Nanobody edits against a Flavobacteriaceae sorting domain protein

The target is a secretion system C-terminal sorting domain-containing protein from Flavobacteriaceae.

Target sequence: MFVLNNGAVTDIVIDGTNLGTADNTIAGFSYYPNPTTGVLNLRSVDNIENVSIYNLLGQRVMDSRVDATSSQLDVSALSPGTYLMKVSVNGQIGTYKVLKD

Starting nanobody, numbered sequentially along the chain: EVQLQASGGGFVQPGGSLRLSCAASGSTFSDTPWGWFRQAPGKEREFVSAIDNPYYNKSYYADSVKGRFTISRDNSKNTVYLQMNSLRAEDTATYYCAPGYAGLFDDDFKYWGQGTQVTVSS

This is the structural model for those sequences.
Amino acid sequence: MFVLNNGAVTDIVIDGTNLGTADNTIAGFSYYPNPTTGVLNLRSVDNIENVSIYNLLGQRVMDSRVDATSSQLDVSALSPGTYLMKVSVNGQIGTYKVLKD
Amino acid sequence: EVQLQASGGGFVQPGGSLRLSCAASGSTFSDTPWGWFRQAPGKEREFVSAIDNPYYNKSYYADSVKGRFTISRDNSKNTVYLQMNSLRAEDTATYYCAPGYAGLFDDDFKYWGQGTQVTVSS
Repeated sequence: MFVLNNGAVTDIVIDGTNLGTADNTIAGFSYYPNPTTGVLNLRSVDNIENVSIYNLLGQRVMDSRVDATSSQLDVSALSPGTYLMKVSVNGQIGTYKVLKD
Repeated sequence: EVQLQASGGGFVQPGGSLRLSCAASGSTFSDTPWGWFRQAPGKEREFVSAIDNPYYNKSYYADSVKGRFTISRDNSKNTVYLQMNSLRAEDTATYYCAPGYAGLFDDDFKYWGQGTQVTVSS
């Protein structure tokens, strides 16, 4: 199933209910591909300040200062699995699910 | 409303074993990473273990429980399990089940449920 909400964590569903209660998305931000095999392209209408990626242990496995409206992240060193990416744009934090194959 | 029902806790002596279970419902159970978290009195909730989508065939453990705890899932029953062996006093806590990434929302995740109490004492 394609993620219609730009991969934001708001699609966590148990029994039809989203588990997030806050807006977890940033207007004008996108990332691709997802799933990725090694490269994650970031694009935003506004300046991307910082991007962090976490594994399910809660460990930060990537932290990158971007300060641009686009960037490529090399995630090839990440083992296959589900990750969460936190993106900062204009002081707003967006949280996104990243699938690494 | 969704109810994350963790069960199987109890009182046990050091070295003992318990098996926790958590039943969830919903159409996305199979695709969801699931996790176990715990909170001892006066401490912040901490990650214990997670099991990813079966496609990735991966499980994760906090260093403090690695080798003693085993996470598993049964997608036909929408249930996640935590087998806890060689229990220690330090394992005393309320245990919660949640999506594996729930701890990354810090205070924004509202669906921790009641949890199940595990008490390890002589």

All structures and binding changes here are computed rather than measured, and reflect how a model rates each variant's interface.

The first candidate carries D52R in the binder's CDR2, and binding is expected to fall sharply relative to the starting design, the first incumbent. The aspartate rests against target L56 and hydrogen-bonds to both the backbone and side chain of target T82. Arginine yields no reliable pose, probably because a long, positive side chain cannot replace a short hydrogen-bond acceptor here.

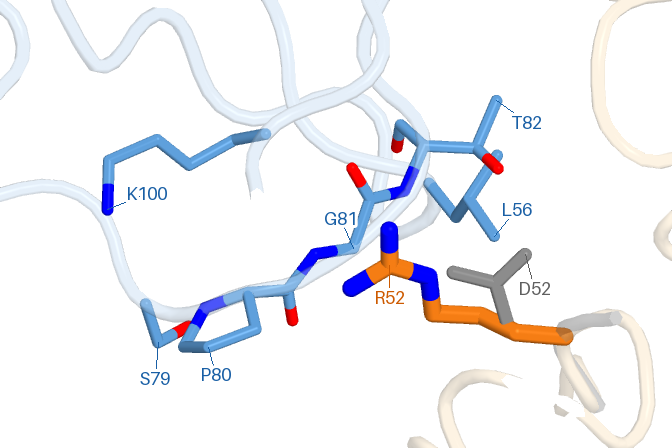
D52R laid onto the earlier pose near target L56 and T82, with the old side chain gray, the new one orange and target residues blue. These views use one predicted model apiece and draw its polar contacts as dashes; the text counts only contacts that most of the models share.

Combining W34M in CDR1 with G100Y, Y101K and F109L in CDR3 is a predicted loss for binding. The binder sits differently. Its Y100 meets target L56 and L84, but position 101 trades those leucines, V9 and I12 for the target's polar N24. Positions 34 and 109 lose their hold on target I14 and L19. Lost hydrophobic contact is a plausible cause, though no edit is isolated.

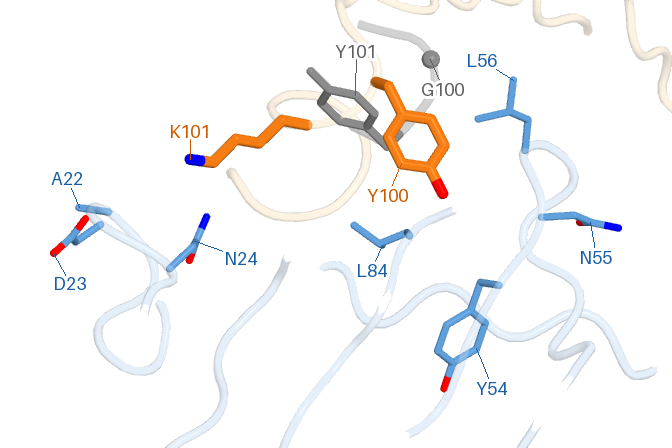
Y101K and G100Y near target N24, L56 and L84, with the old binder laid onto the new pose.

The set T28Y, Y56N, P99N and Y111F, spanning all three CDRs, is predicted to be strongly affinity-reducing. No dependable pose emerges. In the incumbent, Y56 lies against target P80, G81, L99 and K100 and hydrogen-bonds to D101, a reach asparagine probably lacks. The other edits may matter too, since binder T28 bonds to the backbone of target V13, while P99 and Y111 contact target I12 and L19.

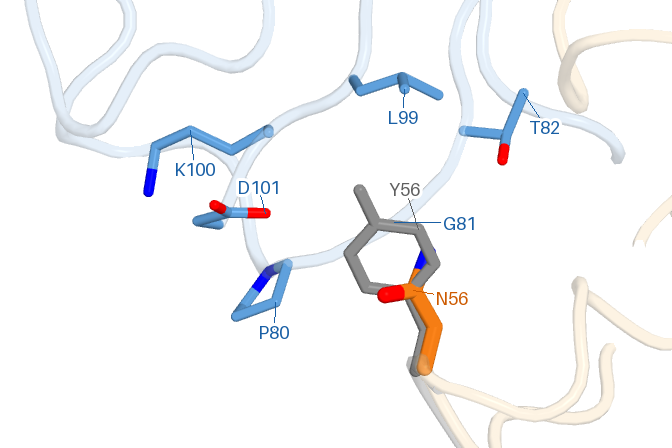
Y56N laid onto the earlier pose near target P80, L99 and D101.

Modelling A50S in CDR2 suggests essentially unchanged binding. Alanine only grazes target L56, whereas the serine hydroxyl hydrogen-bonds to its backbone. The new bond may merely repay the cost of taking a polar group out of water, and the incumbent stays.

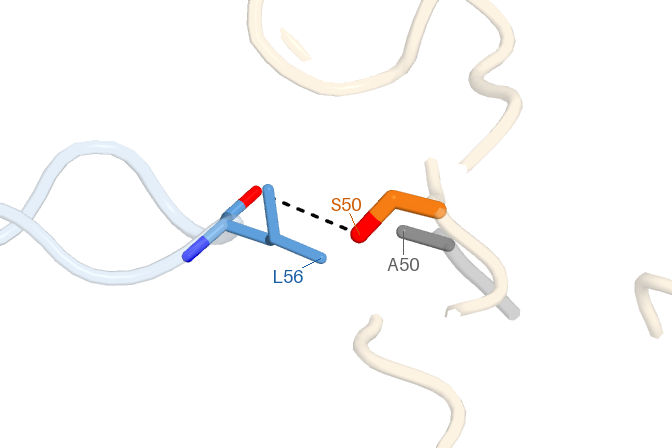
A50S beside target L56.

The predicted effect of K58T, also in CDR2, is about null. Lysine hydrogen-bonds to target S79 and the backbone of P80, which the shorter threonine only brushes, and binder W34 loses contact with target I14. These interactions appear dispensable. Lysine is retained.

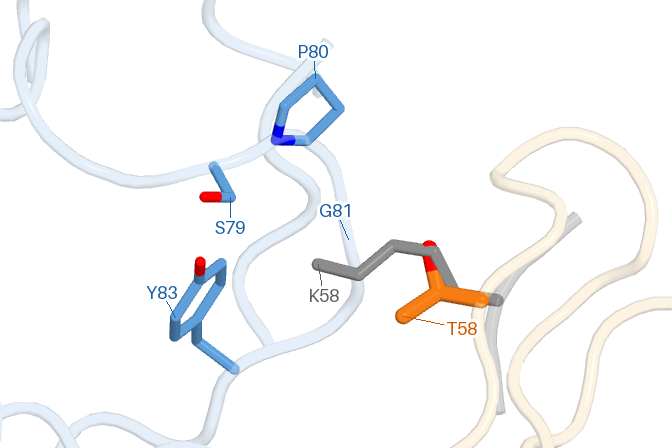
K58T near target S79 and P80.

With D52P in CDR2, binding is expected to drop far below the incumbent's, and the model cannot place the binder with confidence. Proline has no side-chain group to bond with target T82, and it constrains the loop. Since a compact replacement fares as poorly as a long one, the aspartate's hydrogen bonds are probably what matters.

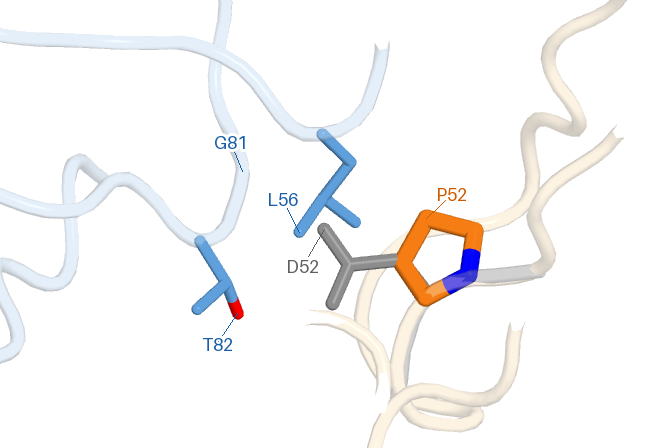
D52P laid onto the earlier pose near target L56, G81 and T82.

F109W in CDR3 is predicted to be binding-neutral. Either ring lies against target L19, so the larger one finds no new partner. Binder W34 and Y101 lose contact with target I14 and L56, respectively, at no evident net cost. The edit is not kept.

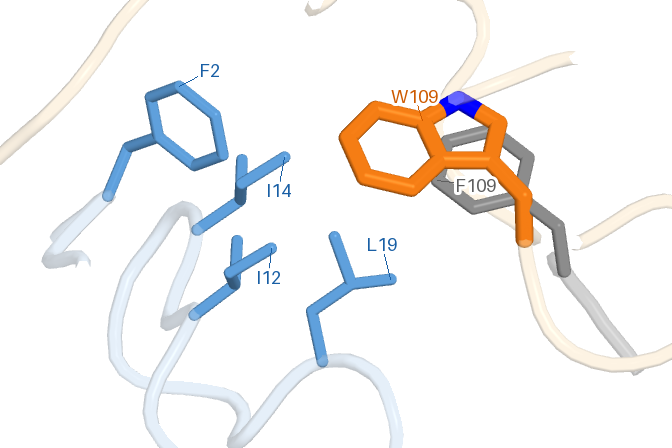
F109W near target I12, I14 and L19.

K58I in CDR2, together with L104R, F105V and K110H in CDR3, is predicted to reduce affinity greatly, and gives no trustworthy pose. The incumbent's L104 contacts target Y54, G58 and L84, and its F105 covers target V9, L84 and T95. Adding charge and removing a ring on this largely nonpolar surface seem likelier causes than changing the apparently dispensable K58 or the unengaged K110, but the effects cannot be separated.

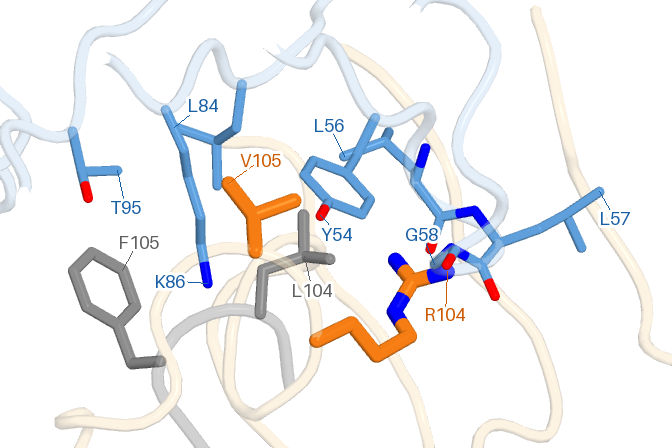
F105V and L104R laid onto the earlier pose near target Y54, L84 and T95.

Modelling the CDR3 edits G100P, Y101W, L104I and F109T suggests better binding. The pose shifts. Position 101 leaves target V9 and I12, and its tryptophan lies across L56, T82, Y83 and L84 while hydrogen-bonding to the backbone of N55. The binder's P100 settles against target L56, which glycine only skimmed, its I104 keeps just target Y54, and its T109 lets go of target L19. Binder Y56 gains a bond to the backbone of target K100, while T28, W34 and P99 lose their contacts with target residues 12 to 14.

A broad ring and a stiffer loop may suit the surface around target L56, although the credit belongs to the group. All four edits pass into the new incumbent.

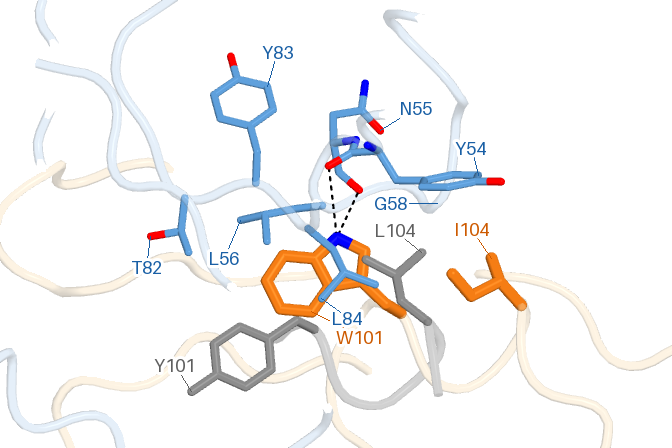
Y101W and L104I among target Y54, N55, L56, T82 and L84.

The predicted effect of N53Y and Y56D in CDR2, with P99L and Y111M in CDR3, is strongly unfavorable. The pose becomes uncertain. Y56D removes a well-connected ring and would put a negative charge near target D101, a plausible liability. The other edits remain suspects: binder N53 and P99 only skirt target T82 and L19, respectively, and Y111 rests on that same leucine.

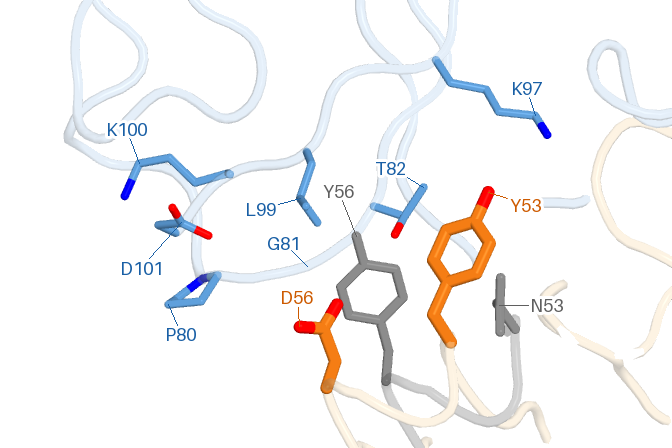
Y56D and N53Y near target T82, L99 and D101.

Once F29Y is made in CDR1, binding is expected to stay level with the incumbent. Phenylalanine has no consistent partner, while tyrosine reaches target D11 in a shifted pose. This contact appears to add little, and the incumbent stands.

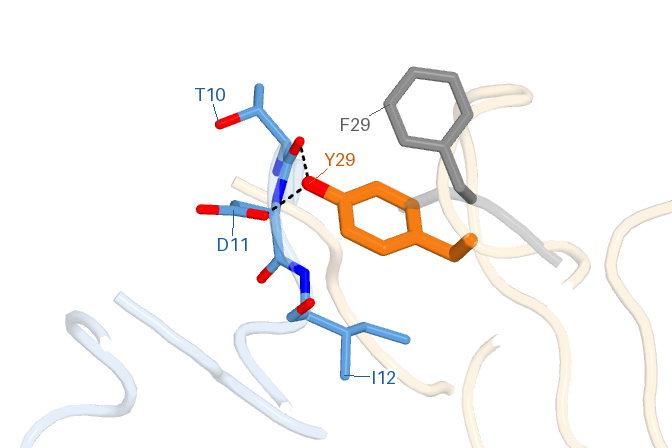
F29Y near target D11, with the old binder laid onto the new pose.

I104W in CDR3 is a predicted loss for binding. Tryptophan adds target G58 and L84 to the Y54 contact that isoleucine makes. However, the pose shifts, and binder W101 loses its bond to target N55 and its contacts with T82 and Y83. The extra bulk seems to displace a more valuable neighbor.

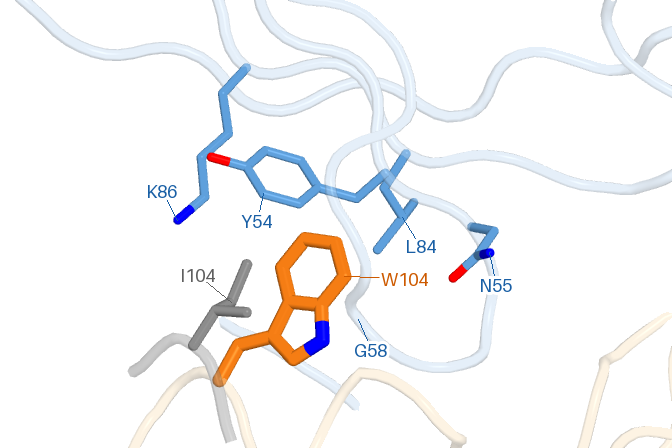
I104W near target Y54, G58 and L84.

Y55R in CDR2 is predicted to enhance affinity. Tyrosine scarcely reaches target D101, whereas arginine forms a salt bridge with it and lies against target P35. As the pose adjusts, binder Y56 also presses against that aspartate. Charge complementarity is the likely reason for the gain, and this candidate becomes the incumbent.

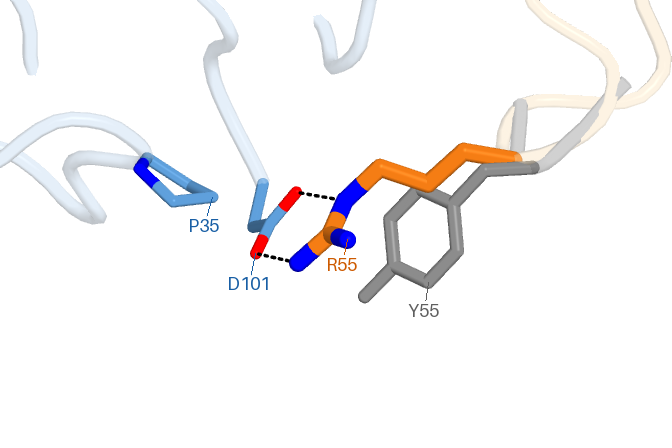
Y55R near target P35 and D101, with the old binder laid onto the new pose.

Modelling Y56H in CDR2 with P99H, I104Q and F105H in CDR3 suggests much poorer binding. Binder H56 keeps both hydrogen bonds but no longer lies against target K100 and D101. Position 104 gives up its packing against target Y54 and G58, and position 105 loses a faint contact with target T95. In the shifted pose, binder H99, T32 and D52 gain target L19, F2 and G81, respectively. These gains apparently cannot offset smaller or more polar side chains elsewhere, though no single edit can be blamed.

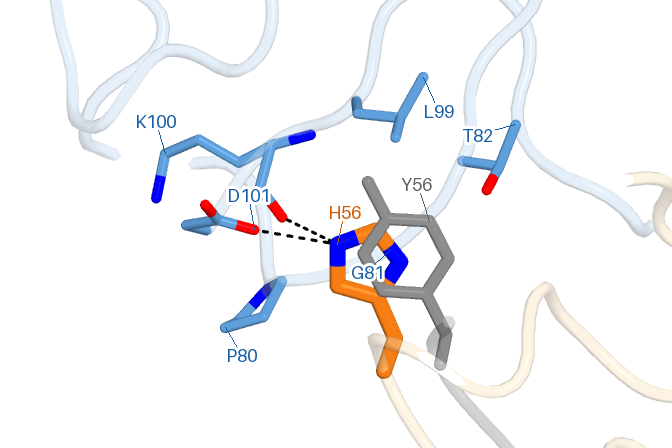
Y56H near target P80, L99, K100 and D101.

The predicted effect of N53I in CDR2 is favorable. Both side chains only graze target T82 and L99, so direct contacts do not explain the result. The pose shifts, the backbone of binder D31 gains a hydrogen bond to target K97, and binder R55 leaves target P35. The benefit may come indirectly from how the loops sit. The edit joins the incumbent.

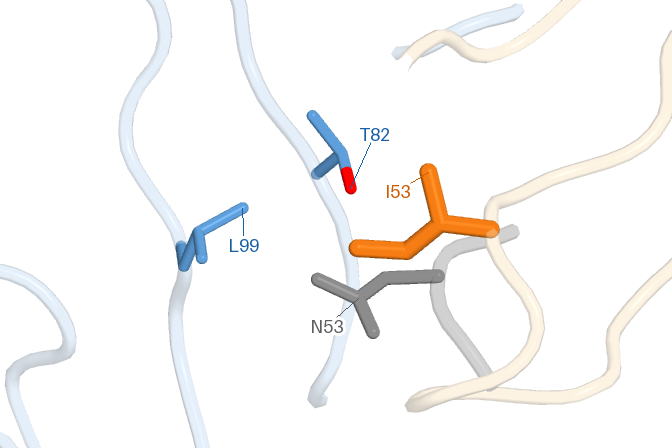
N53I near target T82 and L99.

With S27W in CDR1, binding is expected to remain about the same. Neither residue engages the target consistently, so the large ring apparently has nothing to offer here. The pose moves and binder W101 loses a contact with target K97. Serine stays.

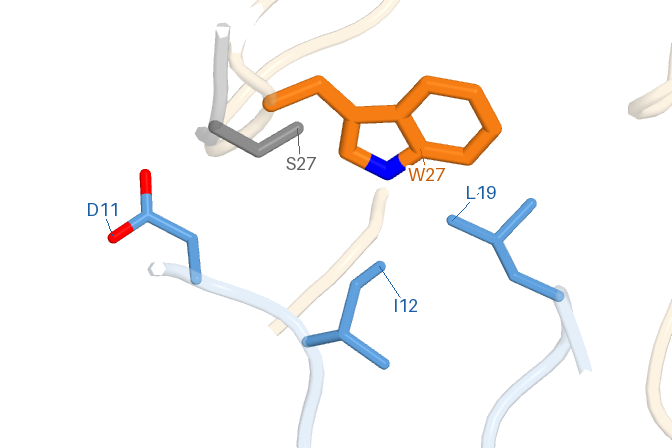
S27W with target D11, I12 and L19, the old binder laid onto the new pose.

T28I in CDR1, combined with W101F, I104V and F105G in CDR3, is a predicted loss for binding. Binder F101 keeps most of the tryptophan's neighbors but cannot donate its hydrogen bond to target N55. The pose shifts, positions 101 and 31 both lose target K97, and position 105 leaves target T95. Binder I28 gains target T17, and V104 adds target L84 and a backbone bond to K86. The losses seem to outweigh these gains, but their shares are unresolved.

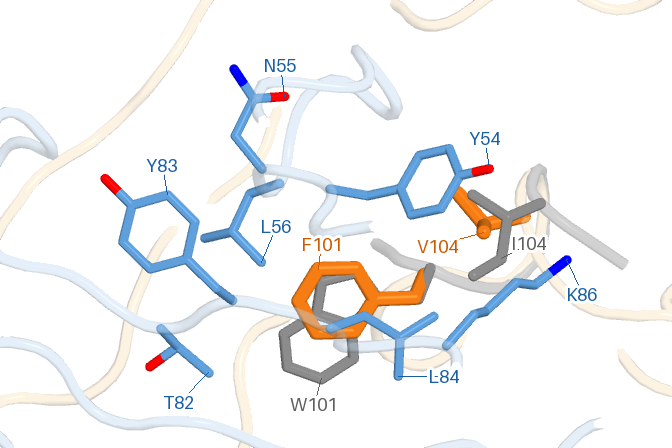
W101F and I104V near target N55, L84 and K86, with the old binder laid onto the new pose.

D31N in CDR1 is predicted to be affinity-neutral. In a shifted pose, the backbone bond to target K97 fades to a glancing contact, while binder W101 gains target L19 and I104 loses target G58. Neither that bond nor the charge appears essential, and the incumbent is kept.

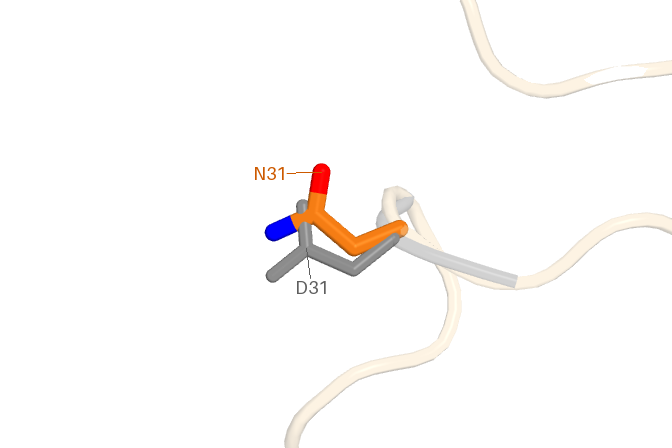
D31N, with the old binder laid onto the new pose and no target residue close enough to be drawn.

The best design overall carries N53I, Y55R, G100P, Y101W, L104I and F109T. It has a confidently modelled interface and is predicted to bind far better than the starting nanobody.

Final sequence: EVQLQASGGGFVQPGGSLRLSCAASGSTFSDTPWGWFRQAPGKEREFVSAIDIPRYNKSYYADSVKGRFTISRDNSKNTVYLQMNSLRAEDTATYYCAPPWAGIFDDDTKYWGQGTQVTVSS

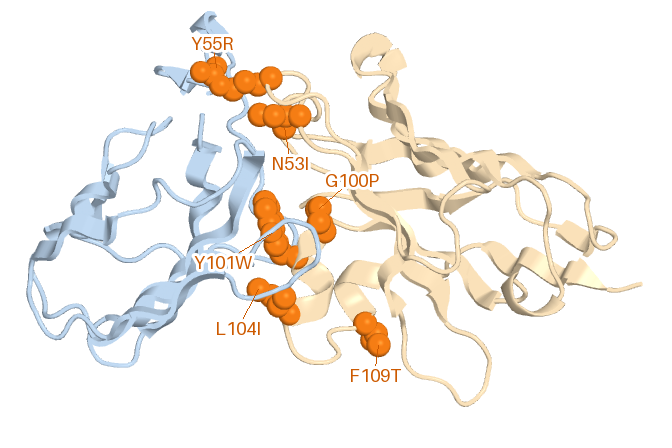
The final complex, with the target pale blue, the binder pale orange and the side chains that differ from the start as orange spheres.

The predictions favor a binder that surrounds target L56 and the strand from G81 to L84 with nonpolar side chains, supported by well-placed polar bonds. Single edits give the clearest guidance: aspartate at binder position 52 to bond with target T82, arginine at 55 to pair with target D101, isoleucine over asparagine at 53, and isoleucine over tryptophan at 104, beside target Y54.

Grouped edits suggest, less firmly, tryptophan at binder position 101, proline at 100, tyrosine at 56 and phenylalanine at 105. Every candidate that replaces binder Y56 also replaces P99, so both are best retained. Binder P33, F47 and Y60 complete the cover over target L56 and L57, but are untested.

The predictions disfavor arginine or proline at binder position 52, bulk that dislodges W101, and combinations that put small or polar residues in place of the contacting rings and aliphatic side chains. They offer little reward for the changes tried at binder positions 27, 29, 31 and 50, or for K58T or F109W alone.